The binder, a nanobody, covers a patch of bacterial (S)-2-haloacid dehalogenase made of a short strand and the helices and loops around it. This surface mixes nonpolar side chains with polar and charged ones.

Target sequence: MPQRVIVFDVNETLLDLGGLDQPFQEVFGDTQAKSQWFAQLLNLALTVTIVEDYRDFSALGRTALELVAARHGLRLAEGQIKRILEQMQHLSPHADARPSLERLQAAGFRLAALTNSIPVVAQAQLHNAGLAPFFEAILSVDETRRFKPAPEPYRMAAQRLQVNTSDLRMVAVHDWDVIGAMAAGCQGAFVARGGIAFNALAPQPDVFETTLEAIAETIVRVDG

Starting nanobody: QVQLQESGGGLVQAGGSLRLTCALSERISDTYSMGWFRQPPGKEREFVASLFWGLGISHYTDSVKGRFTISRDNAENTLYLQMNSLKTEDTAVYYCAASPVWIVKGARLFDYWGQGTQVTVSS

Modelled complex:
């Protein structure tokens, strides 16, 4: 029996944020605004976690859109904001997501998701992408009122999955997520999509590949 | 804490239908998952269907997909399992389960359980 529960990050790890390119082009005239928006959103999430003034990820997503719009000299209509945020529920999975989850499931691994998104968004995202049936649980940081990479989300995941943090392996394209999980006592797996780098100053995960398929193959060897 | 009571089980001929009901003792939040599990004679408890209370999104085990429908009624505070085109292999004790978090499947992850209701499908 595999000893680890494999926990997946959702946005950009399983789901392709390229589906937001069109609405950002329509509203901002610039698809670079998408990257600015997501970076701003993560910064707000860290800020509210540090100062202990929690707002959920959807509320922060709206605020981040307003901040980025202001930097572009724009004021967004309510319908434009809602259209962008609703598209988050309809992102396509990366092509390697399903085959990778199938491989891990066939090897007998327990699978779960852990996301900064609020529960209703995470549930809709994985359902609409056809990935929800692979997971025994879809977990959100919302119940902890702290965002990744704070330790509380990872400890909550271990508790809900009825294991120790050392029994979890966190799979993500975001080095800060892998770093946070490992700092909380989990094992890490970094998906270096397109050759992205991992923070050289942090402890390195023992599973480190460029695709989810390679990540899944390595997990079967290391944790199987 | 929510308490769960199943009803609607019984003896039915193959090809027939039954509707199981799970009465919840109190209203639950939208974050709850509800599930139906079954224990066939001499076998371990297995997943049948689950539903996310808030969104109403449902999941089914392959062997019941297209024949069984999980649903809920917020006003009646009730979970249902409509079972159509019943087969003898559907014979089992059926259990309703609940968790305050979003569980797709996995019996051990559900916190609250009913006492079960027997379904017997004769050939």
């Amino acid at each position: 029996m595999p000893q680890r529960v494999i926990v997946f990050d959702v946005n950009e790890t399983l789901l392709d944020l390229g589906g937001l390119d069109q609405p950002f082009q329509e509203v901002f005239g610039d698809t670079q605004a998408k990257s600015q928006w997501f970076a701003q959103l993560l910064n707000l999430a860290l800020t509210v976690t540090i100062v202990e003034d929690y707002r959920d990820f959807s509320a922060l997503g709206r605020t981040a859109l307003e901040l980025v719009a202001a930097r572009h000299g724009l004021r967004l209509a309510e319908g434009q904001i809602k259209r962008i945020l609703e598209q988050m529920q309809h992102l396509s999975p990366h092509a390697d997501a399903r085959p990778s989850l199938e491989r891990l499931q066939a090897a007998g691994f327990r699978l779960a998701a852990l996301t900064n998104s609020i529960p209703v968004v995470a549930q809709a995202q994985l359902h609409n992408a056809g990935l929800a049936p692979f997971f025994e649980a879809i977990l959100s940081v919302d119940e902890t009122r702290r965002f990744k990479p704070a330790p509380e989300p990872y400890r909550m995941a271990a508790q809900r999955l009825q294991v120790n943090t050392s029994d979890l392996r966190m799979v993500a394209v975001h080095d800060w997520d892998v770093i946070g999980a490992m700092a909380a006592g989990c094992q890490g797996a970094f998906v270096a999509r397109g050759g992205i780098a991992f923070n050289a100053l942090a402890p390195q995960p023992d599973v480190f590949e460029t695709t989810l398929e390679a990540i899944a193959e390595t997990i079967v060897r290391v944790d199987g | 804490q929510v308490q769960l009571q199943e009803s609607g089980g019984g003896l039915v001929q193959a090809g027939g239908s039954l509707r199981l009901t799970c009465a919840l003792s109190e209203r639950i939040s939208d974050t709850y998952s509800m599930g139906w599990f079954r224990q066939p004679p001499g076998k371990e408890r297995e997943f049948v269907a689950s539903l996310f209370w808030g969104l109403g999104i449902s999941h089914y085990t392959d062997s019941v997909k297209g024949r069984f429908t999980i649903s809920r009624d917020n006003a009646e505070n009730t979970l249902y399992l409509q079972m159509n085109s019943l087969k003898t292999e559907d014979t089992a004790v059926y259990y309703c389960a609940a968790s305050p978090v979003w569980i797709v499947k996995g019996a051990r992850l559900f916190d609250y359980w009913g006492q079960g209701t027997q379904v017997t499908v004769s050939s």

The structures here are modeled, so read every effect on binding as a prediction rather than a measurement. Numbering runs sequentially along each chain, not by an antibody scheme. Every substitution is in the binder, and each mutant is built on and compared with the baseline, the best design so far.

## Mutant 1: positions 57 and 59

The CDR2 pair p.Ile57Tyr/p.His59Val is predicted to improve binding. Ile57 rests against target His127, and the larger tyrosine keeps that contact while reaching Ala124 on the same helix. His59 only grazes target His127, Ala132 and Pro133, whereas valine settles against that proline. Better nonpolar packing is a plausible reason, though neither substitution is tested alone. Both enter the baseline.

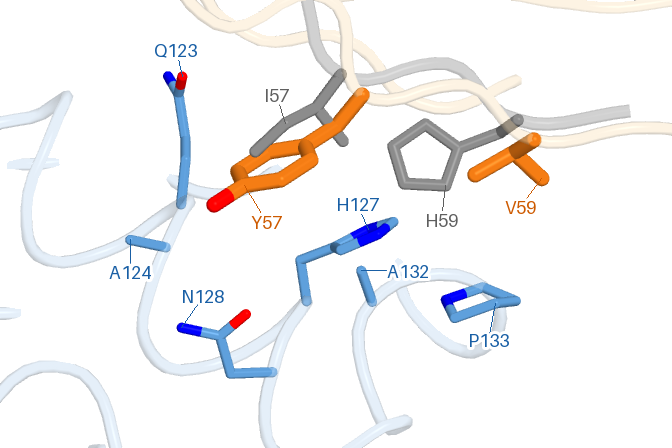
Close-up of p.Ile57Tyr/p.His59Val, with old side chains gray, new ones orange and target residues, including Ala124, His127 and Pro133, blue. Throughout, dashed lines are the polar contacts of just the one model drawn; the text goes by what most predictions agree on, which may be fewer bonds.

## Mutant 2: position 102

In CDR3, p.Trp102Tyr scores above the baseline and is carried forward. Both residues lie against target Gln123 and Ile138 and form a backbone-to-backbone hydrogen bond with the latter. The unchanged contacts don't explain the gain, but a smaller ring may fit more easily beside the target strand.

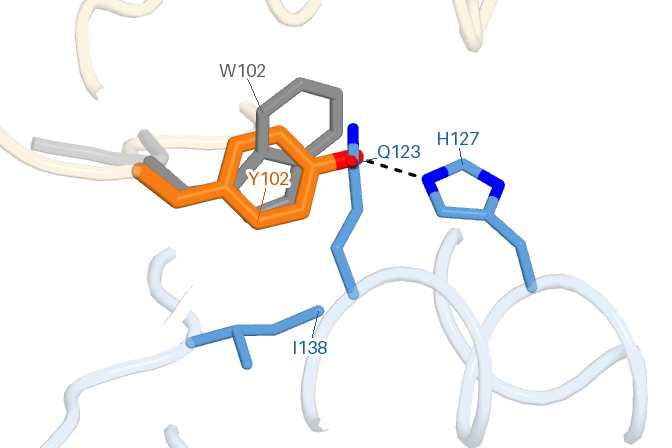
The p.Trp102Tyr site with target Gln123, His127 and Ile138.

## Mutant 3: positions 100 and 109

Combining p.Pro100Thr/p.Leu109Met is predicted to impair binding greatly. Either residue at 100 only brushes target Arg160. Leu109 sits against target Glu136, Leu161 and Gln162; methionine trades the last for target Ala137 and Arg160, while binder Arg108 picks up packing against that glutamine. Replacing a rigid proline and a branched leucine may loosen CDR3, but their effects can't be separated.

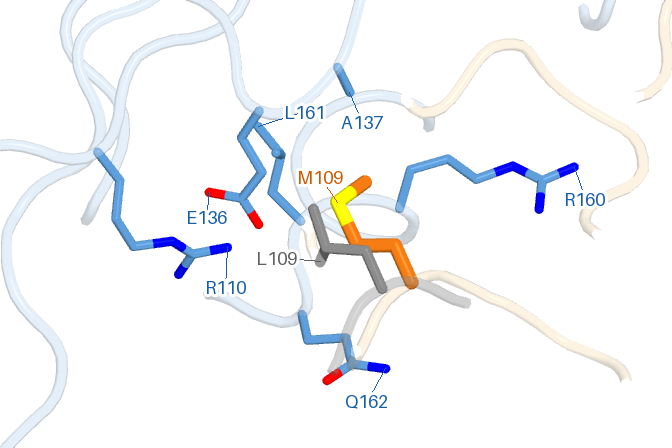
View of p.Leu109Met among target Glu136, Arg160, Leu161 and Gln162.

## Mutant 4: positions 52 and 101

With p.Phe52Arg/p.Val101Ile, the design scores far below the baseline. Phe52 in CDR2 covers target Val120 and Gln123. Arginine adds a hydrogen bond to the glutamine but loses the valine, while position 101 keeps its contact with target Arg160. A charged group may be a poor replacement for a ring on this partly nonpolar helix, although the isoleucine could also contribute.

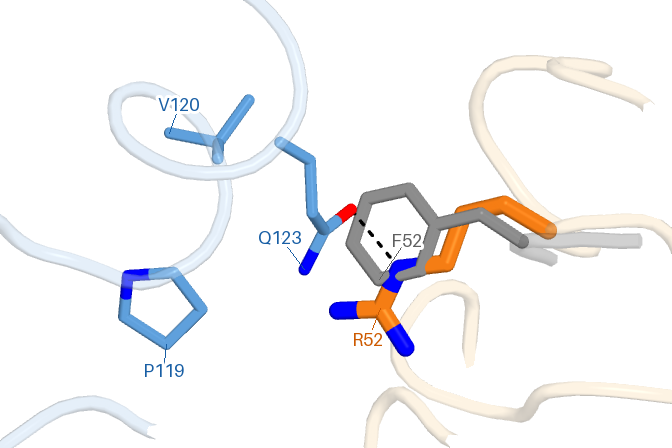
Target Pro119, Val120 and Gln123 around p.Phe52Arg.

## Mutant 5: positions 57 and 102

The mutant p.Tyr57Phe/p.Tyr102Trp scores far below the baseline. The contacts offer no explanation: position 57 still meets target Gln123, Ala124 and His127, and position 102 keeps its packing and backbone bond. Restoring tryptophan reverses mutant 2, so it probably accounts for some of the loss. The cost of removing the Tyr57 hydroxyl stays unknown.

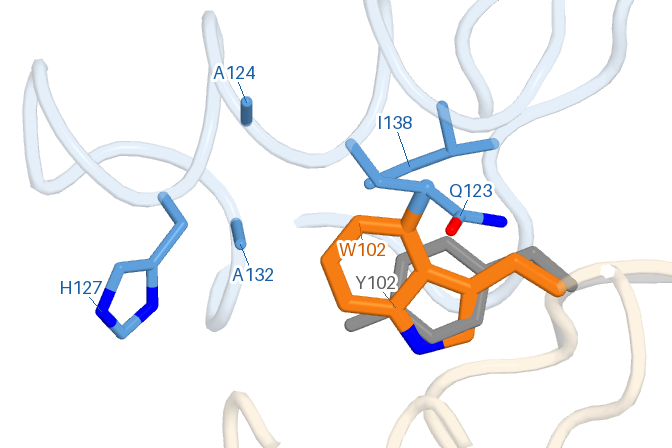
View of p.Tyr102Trp beside target Gln123, His127 and Ile138.

## Mutant 6: position 59

On its own, p.Val59Phe is predicted to impair binding. The ring keeps target Pro133 and adds Ala132, but other contacts shift. Binder Tyr102 and Val104 lose their packing against target Ile138, and binder Phe52 moves onto it from target Val120. Despite new contacts with target Gln123, the extra bulk seems to disturb a fit that valine allows.

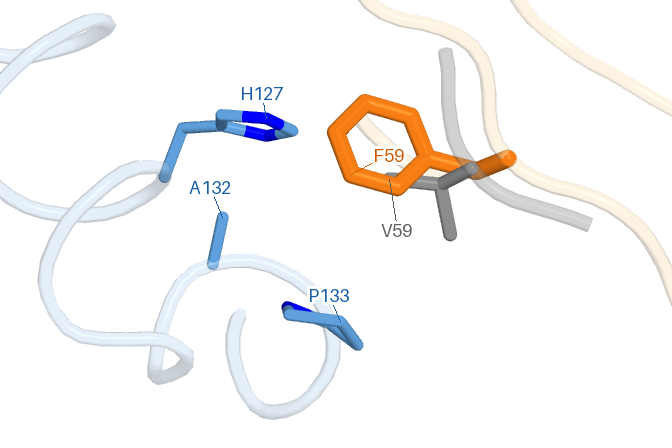
The p.Val59Phe site with target His127, Ala132 and Pro133.

## Mutant 7: position 108

The substitution p.Arg108Tyr scores below the baseline. Binder Arg108 lies against the like-charged target Arg110, but also forms a salt bridge with target Glu136. Tyrosine hydrogen-bonds to both and keeps the backbone bond to target Gln162. The salt bridge may be worth more than relief from the repulsion.

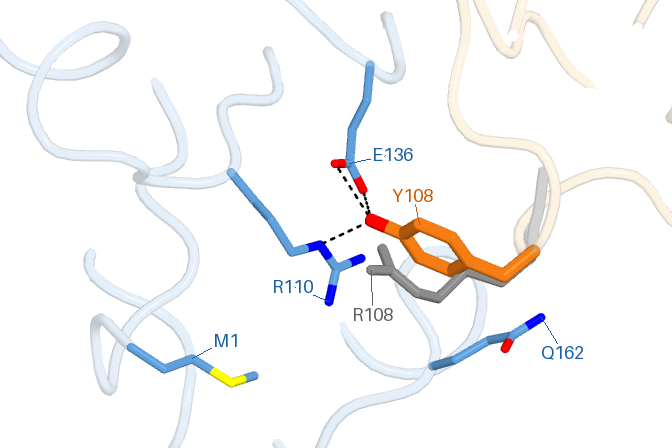
Target Arg110, Glu136 and Gln162 around p.Arg108Tyr.

## Mutant 8: positions 58 and 104

Together, p.Ser58Leu/p.Val104Ala are predicted to impair binding severely. Ser58 only skims target His127, and leucine finds no lasting contact. Alanine at 104 keeps the backbone bond to target Glu136 but no longer reaches target Phe135 and Ile138. Binder Phe52, Val59 and Lys105 also lose contacts, although packing against target Ala137 increases. Lost hydrophobic contact at 104 is the likelier cause, but it isn't isolated.

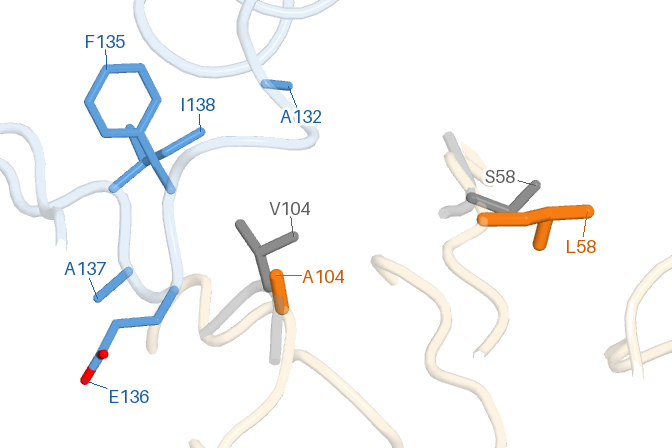
View of p.Ser58Leu/p.Val104Ala with target Phe135, Glu136 and Ile138.

## Mutant 9: positions 58 and 100

The pair p.Ser58Thr/p.Pro100Lys scores below the baseline. Threonine, like serine, hardly reaches target His127, and lysine gives up the proline's faint contact with target Arg160. Such marginal contacts explain little. Lost loop rigidity or a positive charge near that arginine might matter.

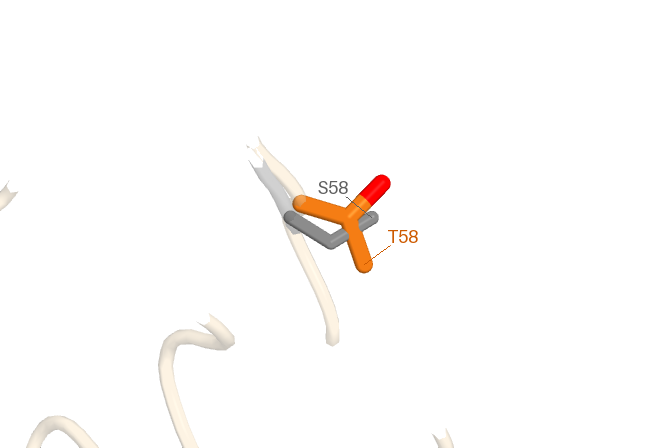
Close-up of p.Ser58Thr, with no target residue near enough to draw.

## Mutant 10: position 103

Introducing p.Ile103Thr is predicted to impair binding. Both side chains make only glancing contact with target Glu136 and Ala137, while packing against target Gln162 passes from binder Leu109 to Arg108. The smaller, more polar threonine may act indirectly, by changing how CDR3 sits.

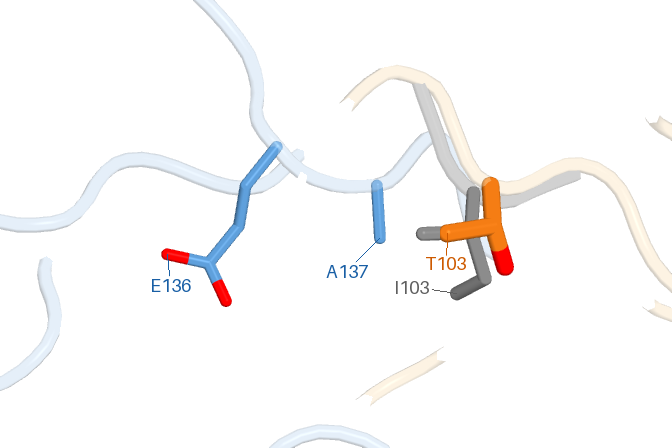
The p.Ile103Thr site beside target Glu136 and Ala137.

## Mutant 11: positions 104 and 106

A design carrying p.Val104Ile/p.Gly106Leu scores far below the baseline. Isoleucine adds target Ala132 to valine's contacts, and leucine reaches target Glu136 where glycine has no stable partner. Between them, however, binder Lys105 loses its backbone bond to that glutamate. Added bulk or the loss of glycine's flexibility may distort the loop, outweighing the new packing.

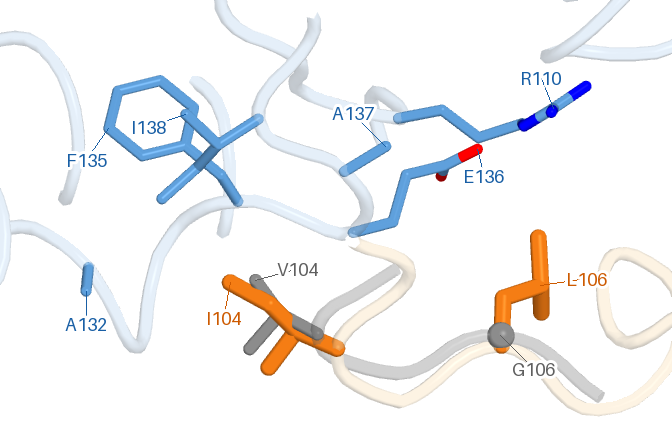
Target Ala132, Phe135, Glu136 and Ile138 around p.Val104Ile/p.Gly106Leu.

## Mutant 12: positions 55 and 109

The combination p.Leu55Tyr/p.Leu109Asp is predicted to impair binding greatly. In the baseline, Leu55 grazes target Val120, and Leu109 lies against target Glu136, Leu161 and Gln162. The mutant can't be placed reliably on the target, so its contacts are unknown. Aspartate would plausibly be unwelcome between a glutamate and a leucine, but the tyrosine may share the blame.

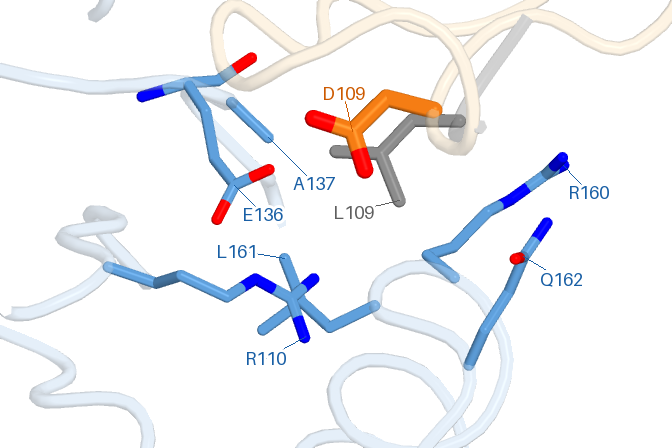
View of p.Leu109Asp laid onto the baseline's pose, near target Glu136, Leu161 and Gln162.

## Mutant 13: positions 104 and 109

With p.Val104Leu/p.Leu109Phe, the nanobody scores far below the baseline. Phenylalanine keeps the partners of Leu109, while leucine at 104 shifts its packing from target Glu136 to Ala132. Binder Lys105 loses both its packing and its backbone bond with that glutamate. The echo of mutant 11 suggests that a larger residue at 104 displaces its neighbor, though both cases include another substitution.

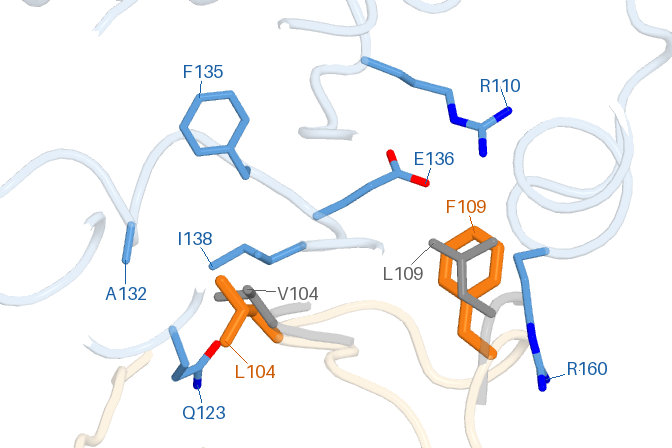
The p.Val104Leu/p.Leu109Phe sites with target Ala132, Phe135, Glu136 and Ile138.

## Mutant 14: position 108

By itself, p.Arg108Trp is predicted to impair binding sharply. The backbone bond to target Gln162 survives, but the salt bridge to target Glu136 and the packing against target Arg110 disappear. Tyrosine, which hydrogen-bonds to both, costs less, so this position seems to reward polar contact with the charged pair.

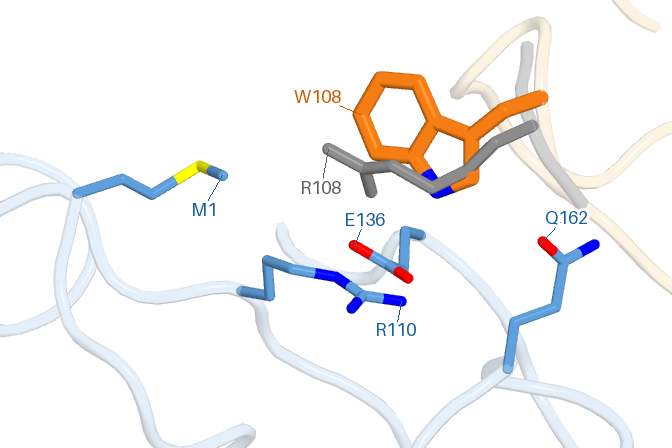
View of p.Arg108Trp near target Arg110, Glu136 and Gln162.

## Mutant 15: position 105

The mutant p.Lys105Leu scores far below the baseline. Leucine keeps the backbone bond and packing with target Glu136 and adds target Phe135, but the hydrogen bond to the backbone of target Pro133 is gone. A nonpolar side chain can't donate that bond, and extra packing apparently doesn't compensate.

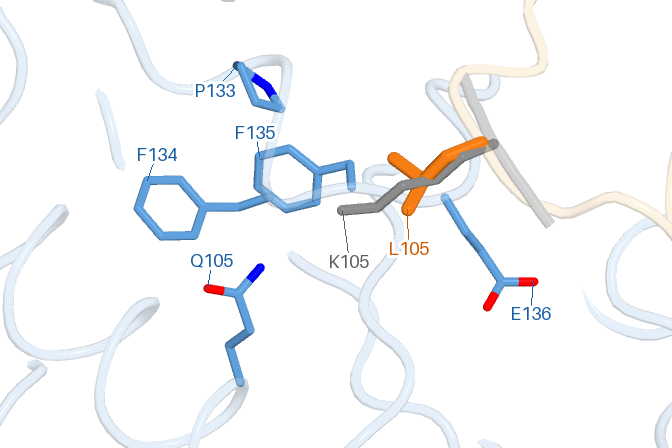
Target Pro133, Phe135 and Glu136 around p.Lys105Leu.

## Mutant 16: position 102

Substituting p.Tyr102Arg is predicted to impair binding heavily. Arginine still meets target Gln123 and keeps the backbone bond to target Ile138, but no longer packs against that isoleucine. Binder Phe52 also loses target Val120. A long, charged side chain probably fits poorly in this partly hydrophobic spot.

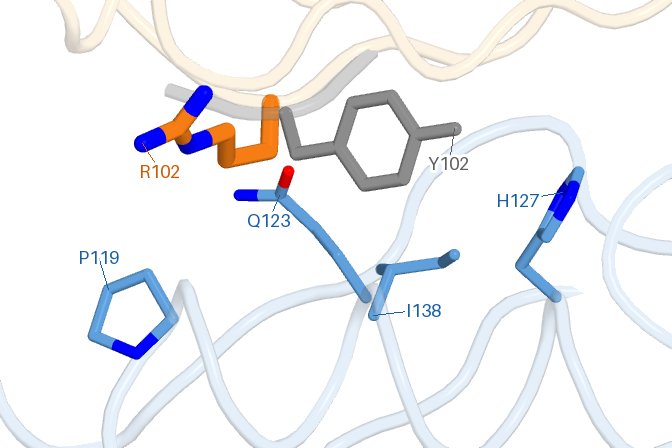
The p.Tyr102Arg site with target Pro119, Gln123, His127 and Ile138.

## Mutant 17: position 102

The substitution p.Tyr102Ser scores above the baseline and is kept. Serine preserves the packing and backbone pairing with target Ile138, and adds hydrogen bonds to that residue's backbone and to target Gln123. Binder Phe52 also gains target Pro119. A short side chain seems to put its hydroxyl just where these polar partners lie, which tryptophan, tyrosine and arginine don't manage.

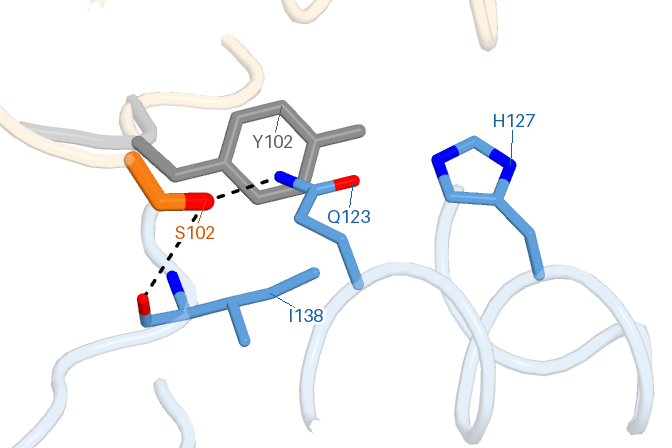
View of p.Tyr102Ser beside target Gln123, His127 and Ile138.

## What the target wants

The best design overall carries p.Ile57Tyr/p.His59Val/p.Trp102Ser. It scores far above the starting nanobody, and its interface is modeled with confidence.

Final sequence: QVQLQESGGGLVQAGGSLRLTCALSERISDTYSMGWFRQPPGKEREFVASLFWGLGYSVYTDSVKGRFTISRDNAENTLYLQMNSLKTEDTAVYYCAASPVSIVKGARLFDYWGQGTQVTVSS

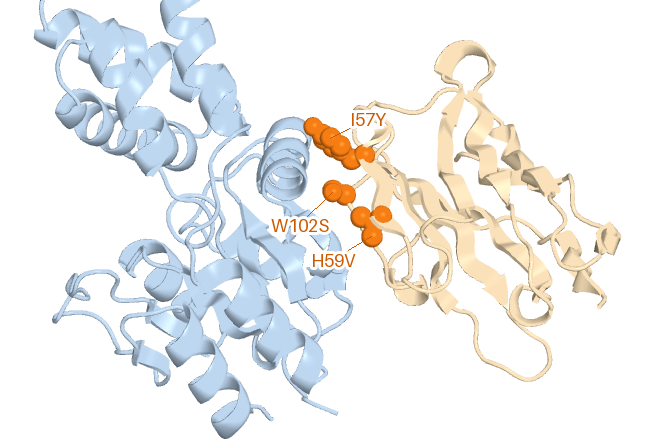
The whole final complex, with the target pale blue, the binder pale orange and side chains that differ from the start as orange spheres.

The predictions favor a CDR3 that pairs its backbone with the target's, through binder position 102 at target Ile138 and positions 104 and 105 at target Glu136. They prefer a small hydrogen-bonding serine at 102 and a lysine at 105 that reaches the backbone of target Pro133. Arginine beats the aromatics tried at 108, although its salt bridge is absent from the final model, and isoleucine beats threonine at 103. Val104 and Leu109 appear to supply well-sized hydrophobic packing, but they are only ever changed alongside another position. The final model also has an untested salt bridge from binder Asp111 to target Arg160.

In CDR2, the favored design lays aromatic Phe52 and Tyr57 along the target helix from Pro119 to His127, with compact Val59 against target Pro133. The predictions argue against a bulky ring at 59, arginine at 102 and leucine at 105, and more broadly against gaining packing at the expense of hydrogen bonds to the target's backbone.